# Minibinder design against acylphosphatase

Target, acylphosphatase: MAEQIKSASRERMTILGDVDAVSFVPWIRRHAAKLGLVQTISSTSTGRIELDVAGPVELIDMMEMGCSLGPIDVWVEAIHRAPIKGETG

Starting binder: SSDLAERMIDAHEDLIEHVEKKGPNKSNKKILEKYLEKIIDIVGVETLRKAIEKKGSKKLEKLLKKAAKQ

A model of the two together, with the target as the first chain:
């Protein structure tokens, strides 16, 4: 089945921790692109990154796993996921 | 497609190197295993094995067999 276009989920990820390394946002974008996810970084602040991700839920699960491990200069303490209401295709 | 498999291999190898440099623990190793399992589910074991051989990664070839055992 072609899942990515017809029933893509949208979720907000909030990444908390020692996540201020300048390399992390480019890393996030690259990782999402490798997985075929659409992402939008919605905010960055000290110890916190918020992004929207859209795609099949299995790929969003992988994105969470990747972010939790992150690049070498990042230490993720917690990731929160919330579905985005009112989504339309 | 082999392009997707190659990109997912690159993503997985980046995470492996990162975990090894930080000092792996049980939780991080479990996450790496589940990550590989998801790759297999998406691209199929044959496609992934061919992409791993093309890149020359014998380490990932062993991990692929280990993941199938669990």
């Amino acid at each position: 089945m072609a899942e990515q276009i017809k029933s893509a989920s949208r979720e907000r990820m909030t990444i908390l921790g020692d996540v201020d390394a300048v390399s992390f946002v480019p890393w996030i974008r690259r990782h999402a692109a490798k997985l075929g996810l659409v992402q939008t970084i919605s905010s960055t602040s000290t110890g916190r990154i918020e992004l929207d991700v859209a795609g099949p839920v299995e790929l969003i699960d992988m994105m969470e796993m990747g972010c939790s491990l992150g690049p070498i200069d990042v230490w993720v303490e917690a990731i929160h996921r919330a579905p985005i209401k009112g989504e339309t295709g | 497609s082999s392009d997707l498999a190659e990109r997912m291999i690159d993503a997985h190898e980046d995470l492996i190197e990162h975990v090894e440099k930080k000092g792996p623990n049980k939780s991080n190793k479990k996450i790496l295993e589940k990550y590989l399992e998801k790759i297999i589910d998406i691209v199929g074991v044959e496609t992934l094995r061919k992409a791993i051989e093309k890149k020359g990664s014998k380490k990932l070839e062993k991990l692929l067999k280990k993941a199938a055992k669990q």

All structures and binding outcomes here come from computed models of the complex, not from measurements.

1. Binding with L15E + K21R is predicted to worsen. Binder L15, on helix 1, sits against target W27, H31, G66 and L69. Glutamate hydrogen-bonds to target H31 but loses W27, as does binder D14. At binder position 21, arginine meets target I72 just as lysine does. A charge in a largely nonpolar site is the likelier cost, though the swaps are not separated. The starting design remains the running best.

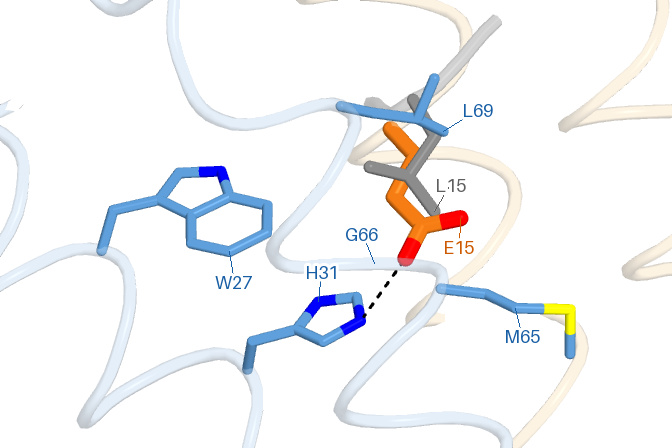
L15E among target W27, H31, M65, G66 and L69, with the old side chain gray, the new one orange and target residues blue. The close-ups each come from a single predicted structure, whose polar contacts are dashed; a bond that most other predictions lack is treated as absent in the text.

2. Y35W leaves the design a weaker binder in the prediction. Binder Y35, on helix 2, hydrogen-bonds to target H31 and rests against M62 and M65. Tryptophan keeps both methionine contacts and adds packing with target H31 and L35, but the hydrogen bond goes. The extra surface apparently does not repay the loss of the tyrosine hydroxyl.

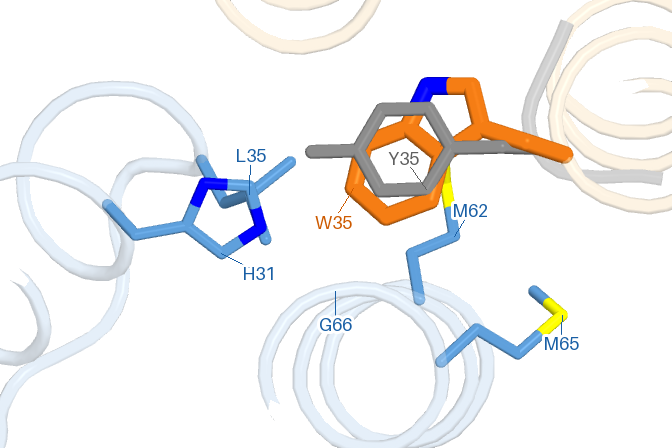
Y35W with target H31, L35, M62 and M65.

3. With H18W in place, modelled binding is about the same as for the running best. Binder H18 lies against target P71, and tryptophan extends that contact to I72. Covering more of this loop brings no evident benefit, and the swap is not kept.

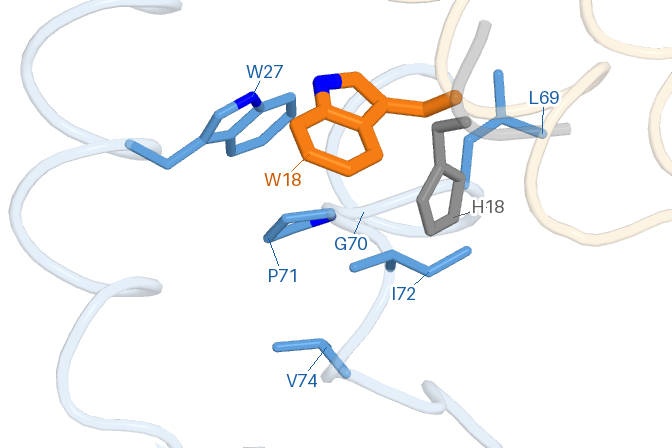
H18W beside target W27, G70, P71 and I72.

4. Versus the running best, the L4H variant is predicted to be the stronger binder. Binder L4 only grazes target K34, whereas histidine reaches target L59 and hydrogen-bonds to the backbone of L35. The gain plausibly comes from seating a previously loose end of helix 1 on the target. L4H is carried forward.

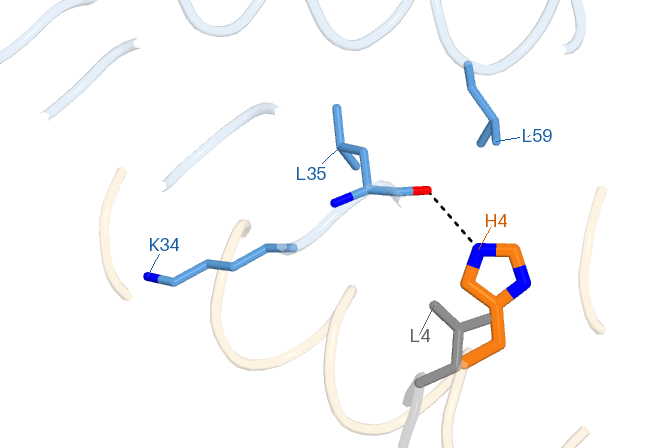
L4H with target K34, L35 and L59.

5. Predicted binding with I39V worsens. Both side chains touch target M62, while nearby binder I42 shifts its contact from target E58 to L59. Valine is one carbon smaller, so it may fill the space against the methionine less snugly.

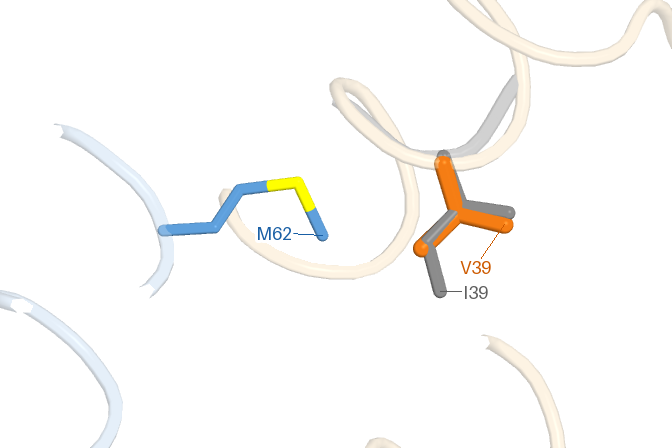
I39V next to target M62.

6. D10G + K22L is expected to leave the binder weaker. Binder K22 hydrogen-bonds to the backbone of target L69, P71 and V74; leucine has no amine to do this and keeps only the contact with I72. Glycine at binder position 10 gives up most of the contact with target K34. Elsewhere, binder H4 loses its hydrogen bond, D14 trades target W27 for a salt bridge to K34, and binder H18 bonds to W27 instead. Releasing the loop and loosening the helix with glycine could both contribute.

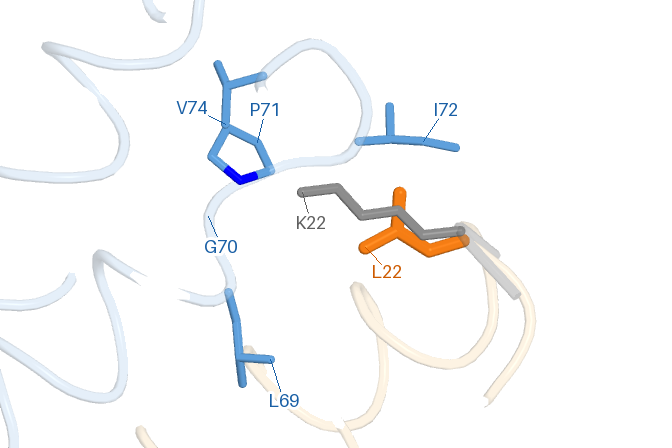
K22L against target L69, G70, P71, I72 and V74.

7. With A11R + K38M in place, computed binding is far weaker than for the running best. Before the swaps, binder A11 sits against target K34, and binder K38 forms a salt bridge with target D61 while lying along M62 and M65. The variant cannot be placed reliably on the target, so its contacts are unknown. Arginine may crowd a space suited to alanine, and methionine cannot form the salt bridge, but neither swap can be singled out.

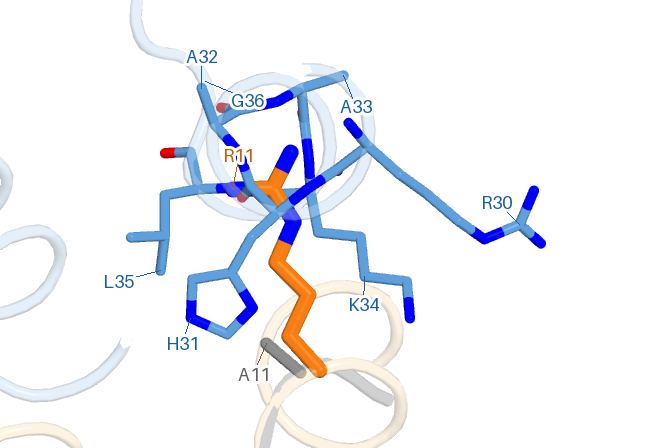
A11R, with the variant overlaid on the earlier design's pose, near target R30, H31, K34 and L35.

8. Versus the running best, the R7G variant is modelled as an equally good binder. Binder R7 leans on target K34 and hydrogen-bonds to its backbone, while glycine hardly reaches it. Those contacts therefore seem to contribute little overall. The running best keeps R7.

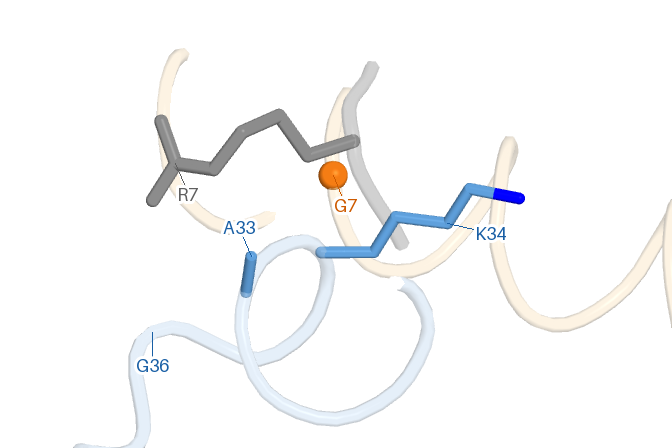
R7G near target A33, K34 and G36.

9. Binding with H4F is predicted to hold. Phenylalanine retains the contact with target L59 but cannot make histidine's hydrogen bond to the backbone of target L35. This suggests that a ring reaching L59 is enough, with or without the bond. H4 stays.

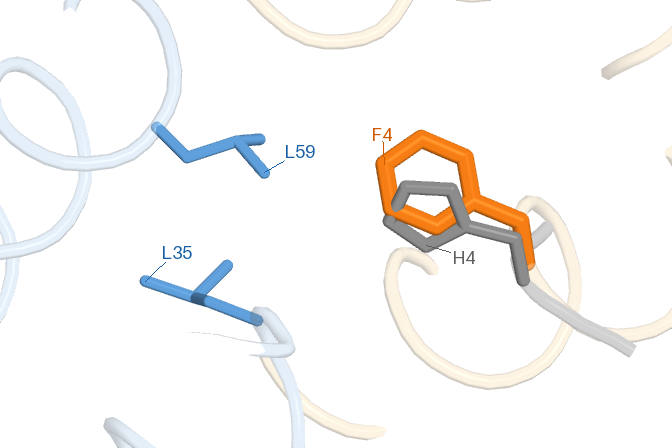
H4F with target L35 and L59.

10. D14Y leaves the binder weaker, according to the model. Binder D14 hydrogen-bonds to target W27, and tyrosine replaces that bond with packing against the same residue. A small acidic side chain may suit this spot better than a bulky ring, especially with the basic target residues R30 and K34 nearby.

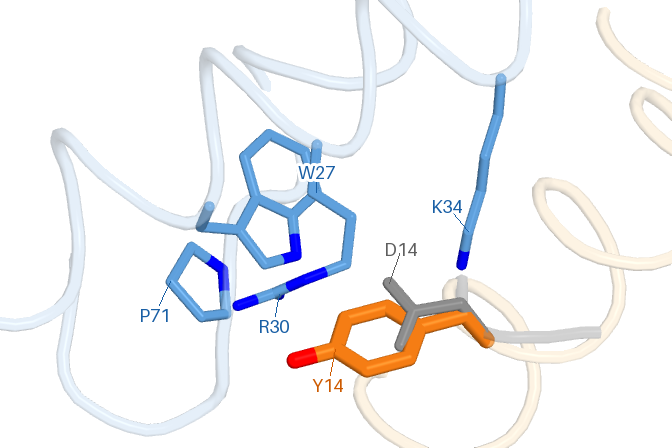
D14Y among target W27, R30, K34 and P71.

11. With L15A in place, predicted binding is far weaker than for the running best. Leucine spans target W27, H31, G66 and L69, whereas alanine only brushes W27 and L69. The effect spreads along helix 1: binder H4, R7 and D14 lose their hydrogen bonds, although D14 finds a salt bridge to target R30. Taken with trial 1, this points to L15 as a hydrophobic anchor that also positions the rest of the helix.

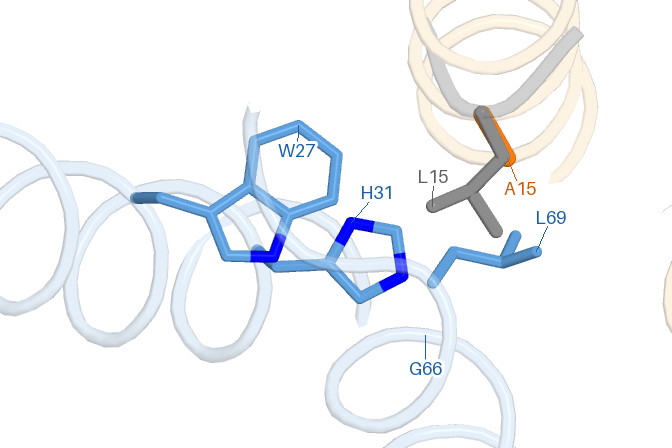
L15A facing target W27, H31, G66 and L69.

12. Versus the running best, the H18S + I31T variant is expected to be the stronger binder. In the running best, binder H18 touches target W27 and P71. Serine gives up W27, keeps P71 and hydrogen-bonds to the backbone of target G70. Threonine at binder position 31 meets target M65 and L69, as isoleucine does. Binder D14 also exchanges its bond to target W27 for a salt bridge to K34, and binder Y35 leaves target M65. A short hydroxyl side chain gripping the loop is a plausible explanation, but neither swap is tested alone. Both are carried forward.

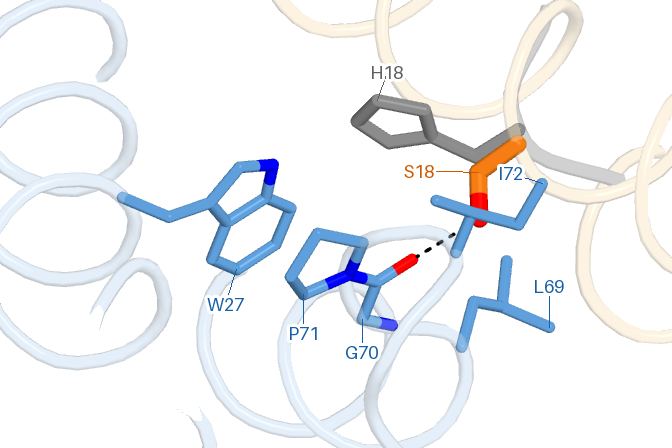
H18S beside target W27, L69, G70, P71 and I72.

13. Modelled binding with H4D + L15I worsens. Aspartate at binder position 4 loses target L35 and L59 and finds no lasting partner. Isoleucine at position 15 keeps target W27 and L69 but misses H31 and G66, perhaps because it branches closer to the backbone than leucine. Binder S18 and N28 also lose their packing with target P71 and L69, respectively. Either swap could account for the decline.

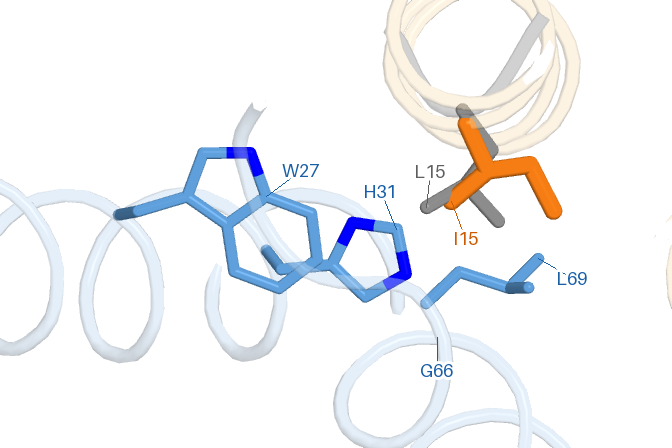
L15I with target W27, H31, G66 and L69.

14. L32A + K34R leaves the design an equally good binder in the prediction. Alanine at binder position 32 drops the contact with target L69, while arginine at binder position 34 settles against target M65, which lysine only skims. Helix 1 contacts shift too: binder L15 loses target W27 and H31 as binder D14 picks them up. The losses and gains may cancel, or both swapped positions may matter little. Neither swap is kept.

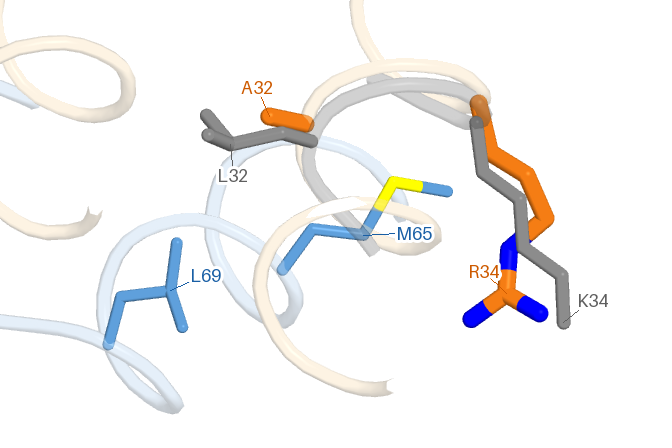
Binder swaps L32A + K34R with target M65 and L69.

15. With K21A in place, computed binding is about the same as for the running best. Alanine still touches target I72, so the length and charge of lysine appear dispensable here. Binder I42 loses its contact with target E58 at no evident cost. K21 stays.

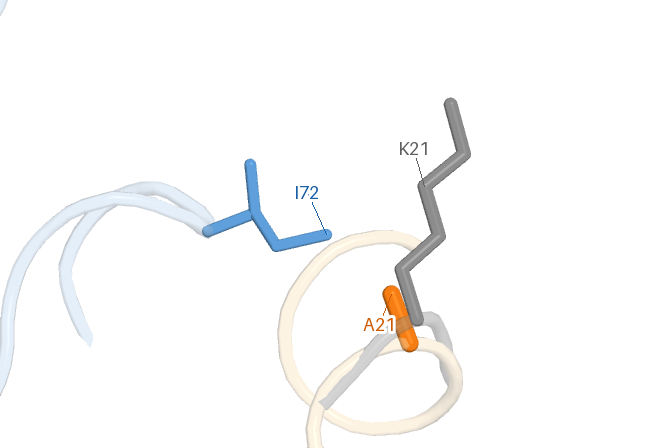
K21A next to target I72.

16. Versus the running best, the L48V variant is predicted to be the stronger binder. Binder position 48 lies on helix 3, and neither side chain makes a lasting contact with the target. Elsewhere, binder H4 gains packing with target L35, and binder Y35 with target H31. The smaller residue may let the binder's helices settle differently, but no direct contact explains the result. L48V is carried forward.

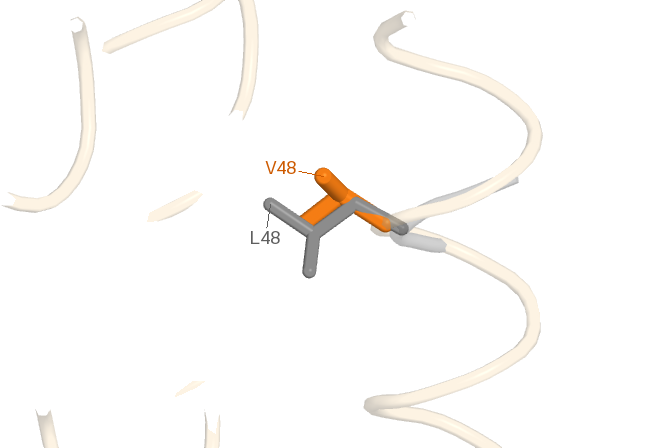
L48V, with no target residue near enough to be drawn.

17. Binding with V19I is expected to hold. Valine and isoleucine both rest against target L69, while binder N28 loses its contact with that residue. The extra carbon seems to be tolerated without helping, and V19 stays.

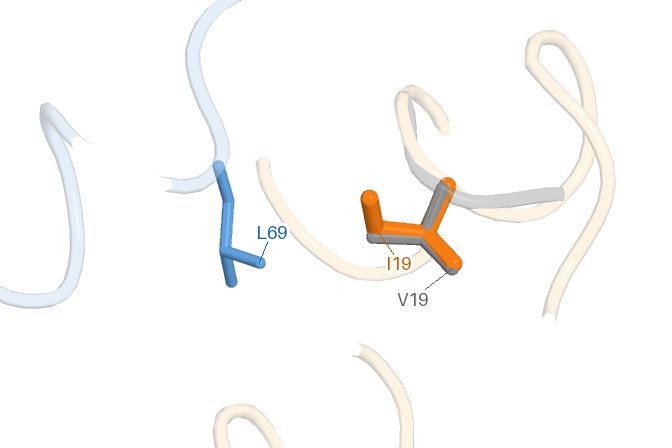
V19I next to target L69.

18. R7N leaves predicted binding about as good as before. Asparagine lies against target K34 as arginine does, and binder H4 loses its packing with target L35. As in trial 8, binder position 7 seems to need neither a long side chain nor a positive charge. The swap is not kept.

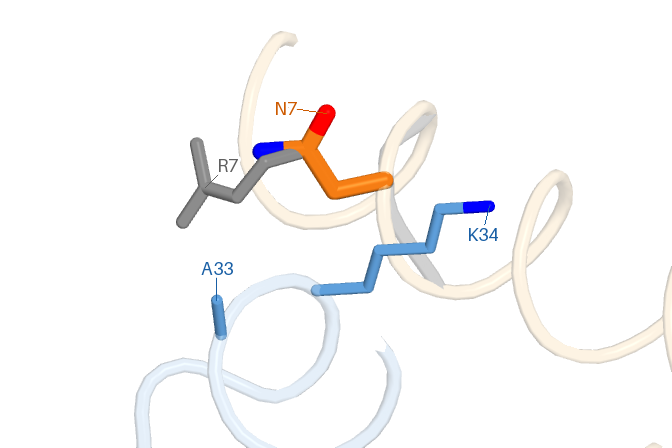
R7N near target A33 and K34.

The best design overall comes from trial 16 and carries L4H + H18S + I31T + L48V. It is predicted to bind far better than the starting design, and its interface is modelled with confidence.

Final binder: SSDHAERMIDAHEDLIESVEKKGPNKSNKKTLEKYLEKIIDIVGVETVRKAIEKKGSKKLEKLLKKAAKQ

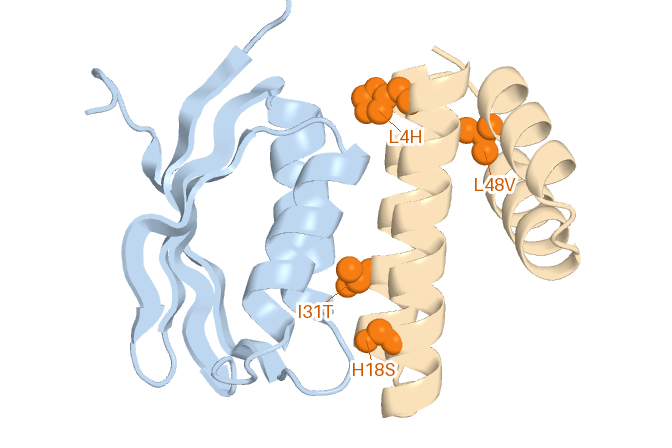
The final complex, with the target pale blue, the binder pale orange and side chains that differ from the start as orange spheres.

The predictions favor a binder that lays two helices across the target, with leucine at binder position 15 filling the site formed by target W27, H31, G66 and L69. Alanine there is very costly, and the paired swaps that include glutamate or isoleucine also fare worse. At binder position 4 they favor a ring that reaches target L59, with histidine and phenylalanine serving about equally.

Along the target loop from L69 to V74, the favored design offers hydrogen bonds to the backbone through binder S18 and K22, although the evidence for each comes from paired swaps. Binder position 14 does better with aspartate, which can partner target W27 or K34, than with tyrosine. On helix 2, the models favor tyrosine at 35 to bond with target H31 and isoleucine at 39 against target M62. Binder A11 and the salt bridge from binder K38 to target D61 are worth preserving, since changing them together is very costly. Binder T31 accompanies a gain, and V48 appears to help from outside the interface.

Binder positions 7 and 21 tolerate smaller side chains, and 19 accepts a slightly larger one. The predictions argue against shrinking the hydrophobic residues at 15 and 39, and against trading the polar contacts at 14, 22, 35 and 38 for nonpolar bulk.